# An antibody on a YCII-related domain, mutation by mutation

The surface covered by this antibody Fv combined a loop and a helix, both bearing charged and nonpolar side chains, with a largely hydrophobic patch of strands. It belonged to a YCII-related domain-containing protein from Fundidesulfovibrio. All structures and outcomes described here were predicted by computer, and none was checked by experiment.

Target sequence: MQADQTYLMLFEPNRPDFLQTMTDEERSVMTAHGAHCRELAAQGRVVLLGVCTDGAYGVLVFRAQSPEESRAFFEADPAVRAGIVTPRLHPFQVAMP

Starting antibody: VH: QVQLVQSGAEVKKPGSSVKVSCKASGGTSITHGLSWVRQAPGQGLEWMGWILTFFDVANYAQKFQGRVIITADESSNTAYMELNSLKSEDTAVYYCAKNHYKKIKKKNNNGLEMKSIWGQGTMVTVSS VL: DIVLTQTPLSLPVSLGDQASISCRSSQSLQNKYGITYLHWYLQKPGQSPKLLIYKVSNRASGVPDRFSGSGSGTDFTLKISRVEAEDLGVYFCSQETETMQLTFGAGTKLELK

Computed backbone of the complex, before any changes:
Amino acid sequence: MQADQTYLMLFEPNRPDFLQTMTDEERSVMTAHGAHCRELAAQGRVVLLGVCTDGAYGVLVFRAQSPEESRAFFEADPAVRAGIVTPRLHPFQVAMP
Amino acid sequence: QVQLVQSGAEVKKPGSSVKVSCKASGGTSITHGLSWVRQAPGQGLEWMGWILTFFDVANYAQKFQGRVIITADESSNTAYMELNSLKSEDTAVYYCAKNHYKKIKKKNNNGLEMKSIWGQGTMVTVSS
Amino acid sequence: DIVLTQTPLSLPVSLGDQASISCRSSQSLQNKYGITYLHWYLQKPGQSPKLLIYKVSNRASGVPDRFSGSGSGTDFTLKISRVEAEDLGVYFCSQETETMQLTFGAGTKLELK
């Protein structure tokens, strides 16, 4: 059994004031995005899930067994697929809880 | 028709709690930017907080921090506001409200039109 | 944090008058993208607030063109060119911060002399 590695995912909205000006279509995509993140959390793989309240980033710190697995998660993300957020994925180490 | 429909009026004793519901219907969703605002009789509007339902993240006005809990149930398209440790000065009409934007097509094809949708209000009366 | 001060608090008018309502903010409302989320609402007795003007000067759908909004920075104005009976009620300015927190002015009651 190989130990999981930790990754940081940042979701940057693709336009200014996204949270303040979200359209109905974008809201539907973000609902699916939330469900996608919750599915990963249900597997016990989420270290932290959050959102900057000024809309700068969504933040997900999670575990995966390989870089390929970590990329597969964000490539399947409905918000990434719809092009309303840009994902940035980095290997990550938690310094404090 | 897009609507926010709130639960009915409540009469409460000091020290108790109230939980007001707000159900979205007519093709709208509670998934972002839904706020709770109250209005005491003869007074102005007071923001209490908002919720981003896709992450279950709520933000509260400092005055209500520690007494208010805003939650949502996406499966029923319903948001809730719970106010604890009620006092007589909490007597007010409580509104849920959301702003949302709709693309408007025009020659330049880039405009967003704001819509503001308010529930009908829920009177909460706190008295002995 | 942000305070919106409306003047006047009561504005008696005759029908057909021009009316002007001021909203002043304790600090600039322009965000880092140069956008100002300053809105105007009308609340009639027994009703929920209704949006009139959004982002300083944009009329909401269905709002007559006798309503106009203007201003920048800290000073904003709502004007009604010819007051009609349906315009009576309480007018609120409101602003939205970058964290989507809302602030409301105390209101201006537009009423008949």

Numbering is sequential along each chain. Antibody residues are labeled heavy or light, and all others belong to the target. Each variant was built on, and compared with, the working design, meaning the best one so far.

At the start, heavy CDR-H2 lay against the strands and helix, CDR-H3 reached target Gln20, Thr21 and Asp24, and the light chain covered the loop around target Asp17.

## 1. Heavy Thr31Ser, Phe55Tyr and Tyr101His

These three mutations together were expected to enhance affinity, and the variant became the working design. In CDR-H2, heavy Tyr55 kept the phenylalanine's packing on target His33, Leu49 and Val51, reached Gly50, and added a hydrogen bond to His33. Tyrosine plausibly suited a greasy patch with a polar neighbor.

In CDR-H3, heavy His101 still lay against target Thr21 but traded packing on Gln20 for a hydrogen bond to its backbone. Heavy Ser31 in CDR-H1 rested on target Arg27 as threonine had. The gain could not be assigned to any one mutation.

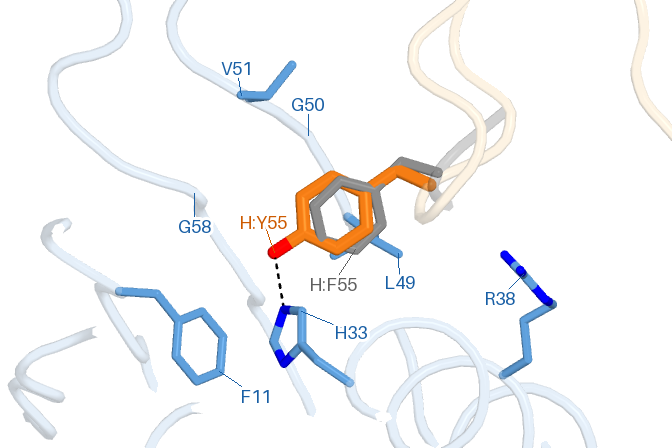
Heavy Phe55Tyr is shown with the old side chain in gray, the new one in orange, and target residues including His33, Leu49 and Val51 in blue. Each close-up shows one of several predicted models, with close polar atoms joined by dashes; the description keeps to bonds found in a majority of the models.

## 2. Light Thr97Asp

This CDR-L3 mutation was computed to be favorable and was carried forward. Both threonine and aspartate only grazed target Gln20. Nearby, light Glu96 gained packing on Gln20, while heavy Phe54 lost its contact with target Met22. These shifts offered no clear explanation.

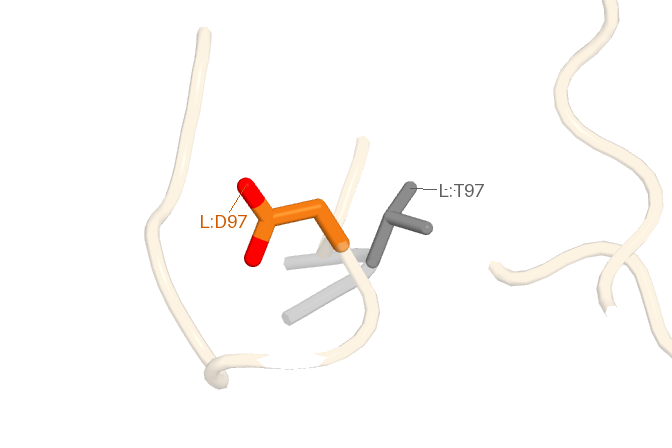
Light Thr97Asp is shown, with no target residue near enough to draw.

## 3. Heavy His32Gly and light Tyr33His

Expected affinity rose with this pair, and both mutations were kept. Heavy His32 in CDR-H1 had pressed against target Met22 and Arg27, which glycine scarcely reached. In CDR-L1, light His33 retained the tyrosine's contact with target Pro16 but not with Asp17.

Meanwhile, heavy Phe54 regained Met22, and heavy Ser31 formed a hydrogen bond to target Thr31. Smaller residues may have let their neighbors settle more closely.

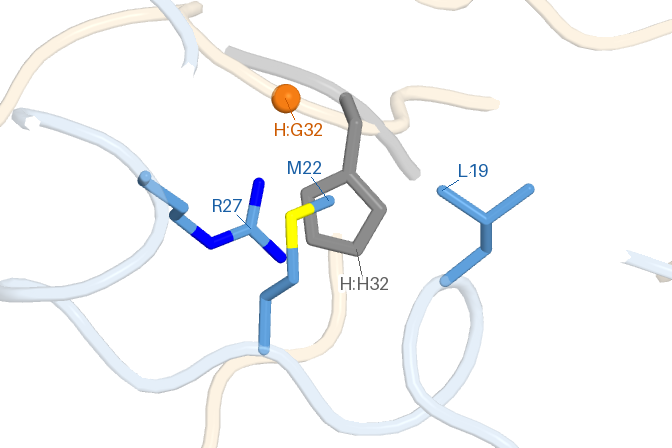
Heavy His32Gly is shown beside target Leu19, Met22 and Arg27.

## 4. Heavy Gly33Ile, Ala58Thr and His100Lys, with light Ile35Leu

The combination was computed to be favorable, so all four entered the working design. In CDR-H3, heavy Lys100 replaced the histidine's hydrogen bond to target Asp24 with a salt bridge, a natural pairing for an exposed carboxylate.

The others did little directly. Heavy Ile33 in CDR-H1 brushed target Leu19 and Met22, light Leu35 in CDR-L1 remained at the fringe of Asp17, and heavy position 58 in CDR-H2 had no stable contact before or after. Heavy Leu52 and Val57 gained packing on target Leu19 and Val51, respectively. Either this packing or the salt bridge could have contributed.

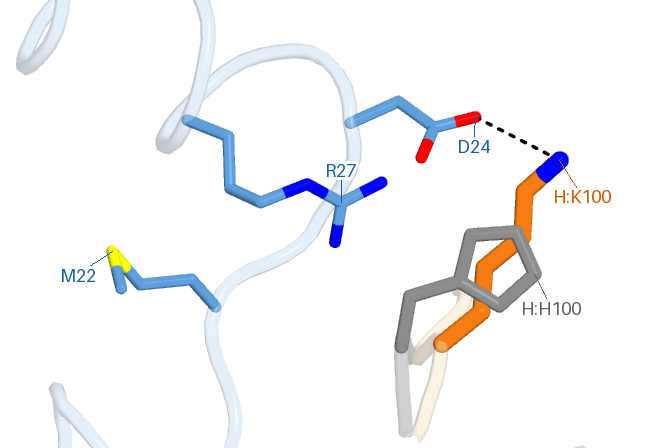
Heavy His100Lys is shown with target Met22, Asp24 and Arg27.

## 5. Light Glu98Ile

Expected affinity was essentially unchanged, and the working design stood. The CDR-L3 glutamate had only skimmed target Thr53 and Asp54, whereas isoleucine packed against Asp54. A hydrocarbon has little to offer a carboxylate, which may be why closer contact brought no benefit.

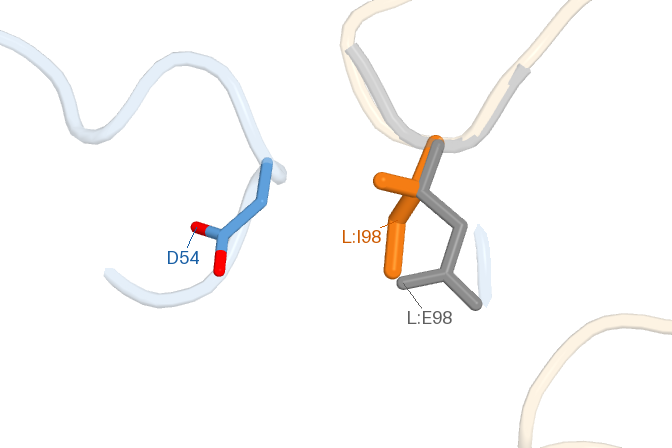
Light Glu98Ile is shown next to target Asp54.

## 6. Light Asp97Thr

Restoring the original threonine was computed to be neutral, so aspartate stayed. Neither residue made more than glancing contact with target Gln20. The advantage seen in variant 2 thus seemed to depend on the surrounding sequence, and aspartate did not appear essential.

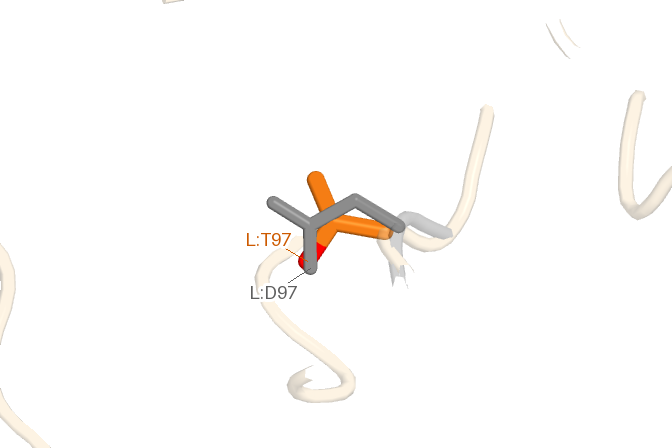
Light Asp97Thr is shown without target residues, as none lay close enough.

## 7. Heavy Lys98Asp and Lys100Asn

This CDR-H3 pair left expected affinity about where it was and was not adopted. Heavy Lys98 had sat near the like charge of target Arg27, and aspartate turned that repulsion into a salt bridge. Heavy Asn100 gave up the salt bridge to target Asp24 but hydrogen-bonded to both Asp24 and Arg27. One ion pair was exchanged for another, and the effects may have canceled.

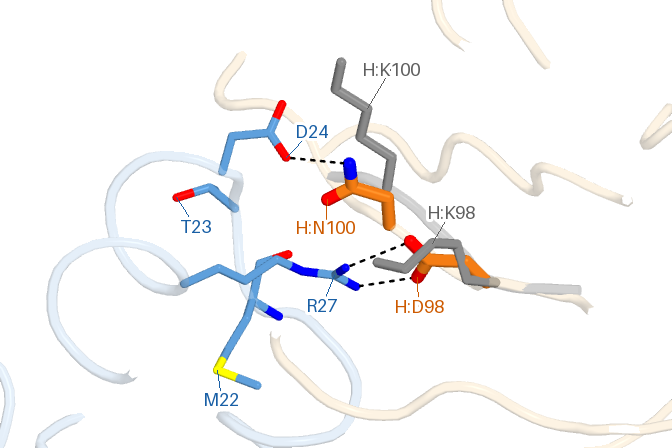
Heavy Lys98Asp and Lys100Asn are shown with target Asp24 and Arg27.

## 8. Heavy Gly32Leu, Thr53Tyr and Phe54Arg, with light Tyr37Arg

These mutations were expected to reduce affinity sharply and were discarded. Heavy Phe54 in CDR-H2 had packed on target Met22 and Met30, with a backbone hydrogen bond to Arg38. Arginine lost all of these, lay on target Thr31, and brought positive charge near Arg38. Heavy Tyr55 also lost its hold on target His33.

In CDR-L1, light Arg37 replaced a hydrogen bond to target Asp17 with a salt bridge but lost contact with Thr21. Heavy Leu32 packed on target Met22 and Arg27, while heavy Tyr53 lacked even the threonine's faint contact with Arg38. Disruption of CDR-H2 was a likely cause, though it was not isolated.

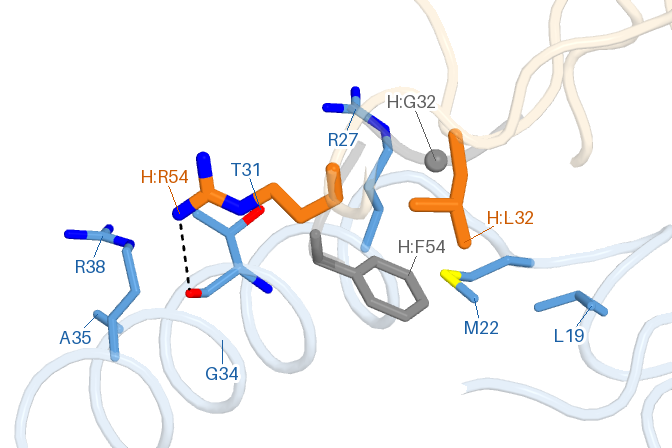
Heavy Phe54Arg and Gly32Leu are shown among target Met22, Arg27, Thr31 and Arg38.

## 9. Light Met100Asp

On its own, this CDR-L3 mutation was computed to be unfavorable, and it was dropped. Methionine had rested on target Leu19 and Gln20, but aspartate found no lasting partner. Light Glu98 also ended up near the like charge of target Asp17. A short, charged side chain apparently could not replace a long, nonpolar one against the leucine.

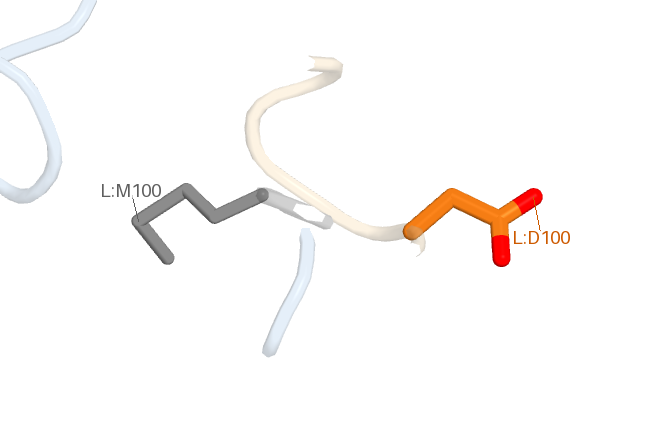
Light Met100Asp is shown with the old binder overlaid on the new pose and no target residue within drawing range.

## 10. Heavy Ile33Ala, Lys100Arg and His101Glu

Lower affinity was expected for this variant, which was set aside. Heavy Arg100 preserved the salt bridge to target Asp24 but brought its charge close to Arg27. Heavy Ala33 lost the isoleucine's faint contacts with target Leu19 and Met22.

Heavy Glu101 stayed on target Thr21 and added packing and a backbone-to-backbone hydrogen bond with Met22. Repulsion or lost nonpolar bulk may have outweighed those additions.

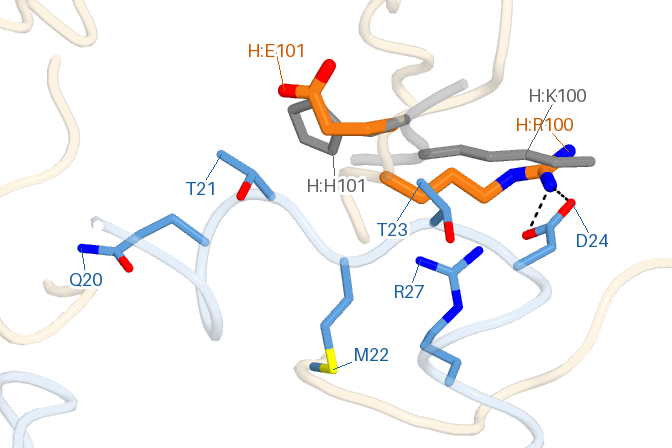
Heavy His101Glu and Lys100Arg are shown with target Thr21, Met22, Asp24 and Arg27.

## 11. Heavy Phe54Arg and Leu112Phe

The pair was computed to be strongly unfavorable and was not kept. Heavy Arg54 again settled on target Thr31, abandoning both methionines and the backbone hydrogen bond to Arg38. Heavy Leu52 lost target Leu19, and heavy Tyr55 lost Leu49.

In CDR-H3, heavy Phe112 extended the leucine's contact with target Thr21 to Arg15 and Thr23. The similar losses here and in variant 8 suggested that the methionines favored the aromatic ring at heavy position 54, although Phe54Arg was never tested alone.

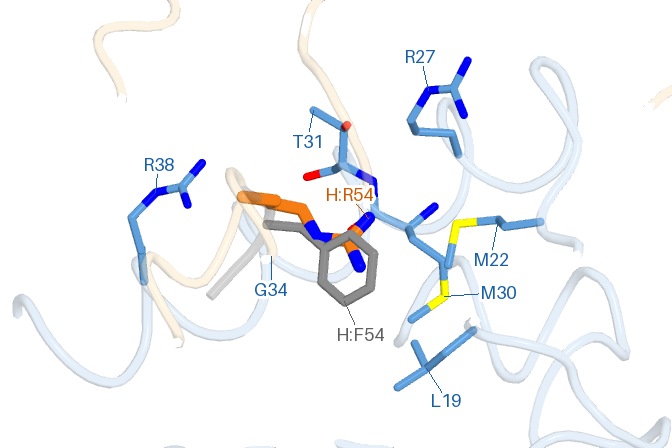
Heavy Phe54Arg is shown with target Met22, Met30, Thr31 and Arg38.

## 12. Heavy Ser31Ala and His101Gln, with light Asn31Tyr

This set was expected to reduce affinity, so the working design was retained. Light Asn31 in CDR-L1 had hydrogen-bonded to target Asp17, whereas the bulkier tyrosine made no stable contact. Light Tyr37 also slipped off target Gln20.

Heavy Ala31 packed on target Arg27, which serine had only brushed. Heavy Gln101 kept target Thr21 and gained a backbone hydrogen bond with Met22. A looser light-chain grip was one plausible reason for the decline.

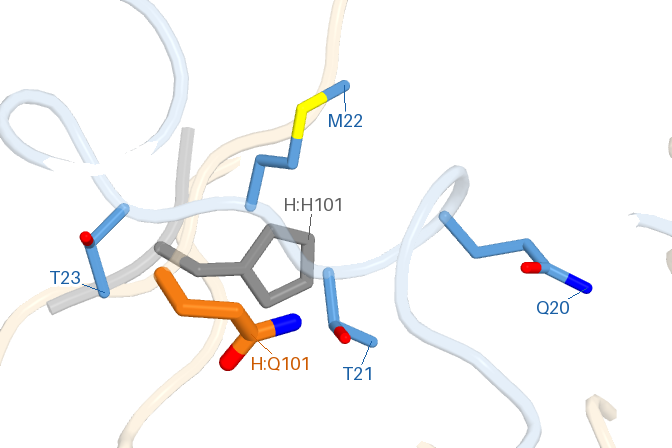
Heavy His101Gln is shown beside target Gln20, Thr21, Met22 and Thr23.

## 13. Heavy Gly32Asn and Leu112Arg

A large drop in affinity was expected, and neither mutation was kept. Heavy Arg112 left the leucine's place on target Thr21 and lay against Arg15, pairing two positive charges. Heavy Asn32 filled the space by target Met22 and Arg27 and hydrogen-bonded to the backbone of Leu19.

Farther away, light Asn31 lost its bond to target Asp17, and light Thr99 came off Asp54. Repulsion, crowding or both may have shifted the antibody.

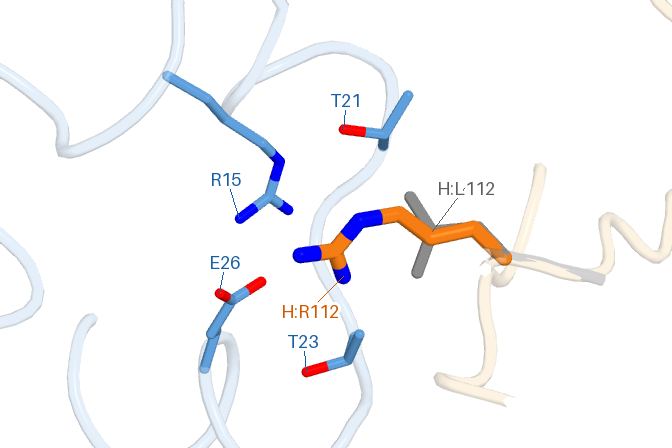
Heavy Leu112Arg is shown with target Arg15, Thr21, Thr23 and Glu26.

## 14. Light Glu98His

The computed effect was negligible, and glutamate remained. Histidine likewise only skirted target Thr53 and Asp54, and light Lys32 lost its salt bridge to Asp54. With glutamate, isoleucine and histidine all faring alike, light position 98 appeared tolerant.

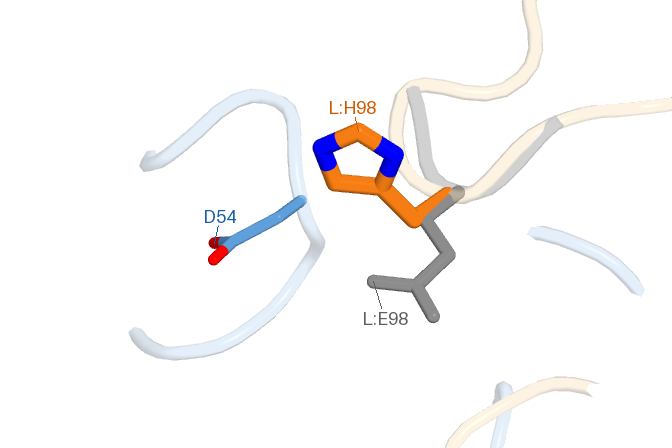
Light Glu98His is shown near target Asp54.

## 15. Heavy Gly32Ala, Leu52Asp and Thr53Asn, with light Glu96Val

This variant was computed to be highly unfavorable and was rejected. Heavy Leu52 in CDR-H2 had spanned target Leu19 and Val51. Aspartate lost both and merely grazed Arg27. In CDR-L3, light Val96 could not make the glutamate's hydrogen bond to target Gln20.

Heavy Ala32 packed on target Arg27, and heavy Asn53, like threonine, hardly reached Arg38. Heavy Trp50 also came off target Thr53. Placing a charge at a hydrophobic contact was probably costly, but the four effects could not be separated.

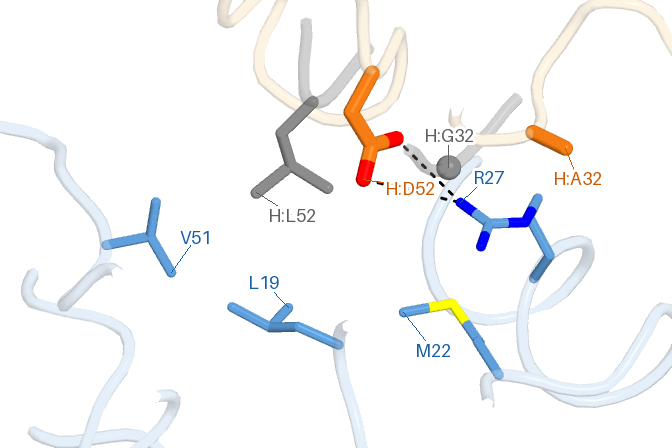
Heavy Leu52Asp and Gly32Ala are shown with target Leu19, Met22, Arg27 and Val51.

## 16. Heavy His101Leu, Lys103Gln and Leu112Ile

These CDR-H3 mutations were expected to reduce affinity and were not adopted. Heavy Leu101 kept target Thr21, reached Thr23 and made a backbone hydrogen bond with Met22. However, heavy Ile112 lost Thr21, and heavy Gln103 lost the lysine's faint contact with Thr23.

Light Asn31 and Tyr37 both lost their hydrogen bonds to target Asp17. Reshaping CDR-H3 may therefore have disturbed the light chain's hold on the same target loop.

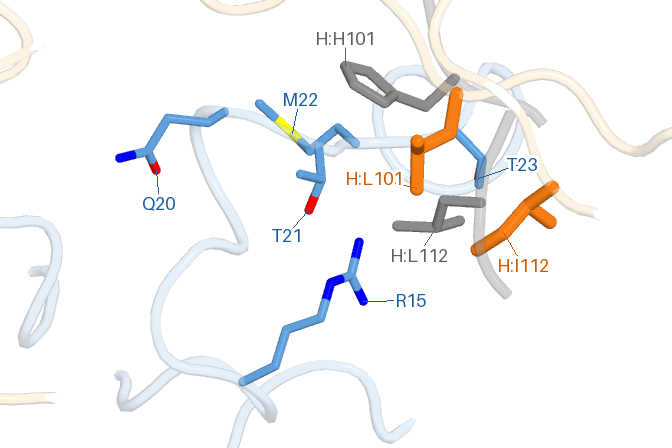
Heavy His101Leu and Leu112Ile are shown with target Arg15, Thr21, Met22 and Thr23.

## What this target wants from a binder

The best design was variant 4, which carried every mutation from variants 1 through 4. It was expected to have much higher affinity than the starting antibody, and its interface was modeled with confidence.

Final antibody: VH: QVQLVQSGAEVKKPGSSVKVSCKASGGTSISGILSWVRQAPGQGLEWMGWILTFYDVTNYAQKFQGRVIITADESSNTAYMELNSLKSEDTAVYYCAKNKHKKIKKKNNNGLEMKSIWGQGTMVTVSS VL: DIVLTQTPLSLPVSLGDQASISCRSSQSLQNKHGLTYLHWYLQKPGQSPKLLIYKVSNRASGVPDRFSGSGSGTDFTLKISRVEAEDLGVYFCSQEDETMQLTFGAGTKLELK

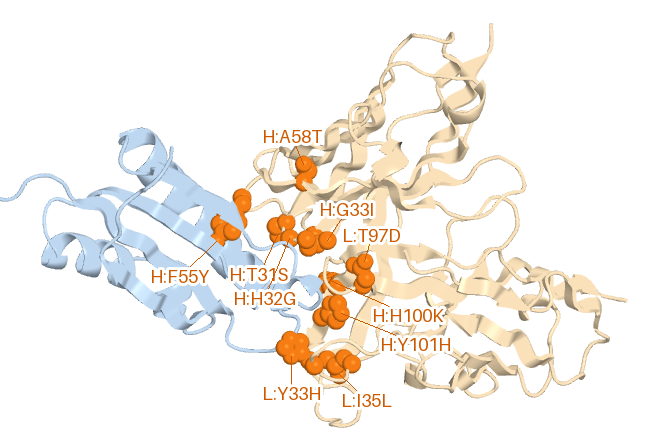
The whole final complex is shown with the target in pale blue, the binder in pale orange, and side chains that differ from the start as orange spheres.

The predictions favored nonpolar and aromatic side chains across CDR-H2: heavy Trp50 on target Thr53, heavy Leu52 on Leu19 and Val51, heavy Phe54 on Met22 and Met30, and heavy Tyr55 on Leu49 and Val51, with a hydrogen bond to His33. Light Met100 on target Leu19 and heavy Leu112 on Thr21 extended this packing. Of these residues, only light Met100 was replaced in isolation.

Around them, the favored design matched polar groups. Light Asn31 and Tyr37 hydrogen-bonded to target Asp17, and light Glu96 to Gln20. Salt bridges joined heavy Lys100 to target Asp24, light Lys32 to Asp54, and heavy Asp56 and framework Glu74 to Arg38. Light positions 97 and 98 allowed some freedom.

The predictions argued against charges at the hydrophobic contacts and against new arginines near target Arg15, Arg27 or Arg38. More tentatively, since these positions always changed alongside others, they favored keeping heavy Gly32 and His101. Replacements there often added contacts, yet every such variant had lower expected affinity.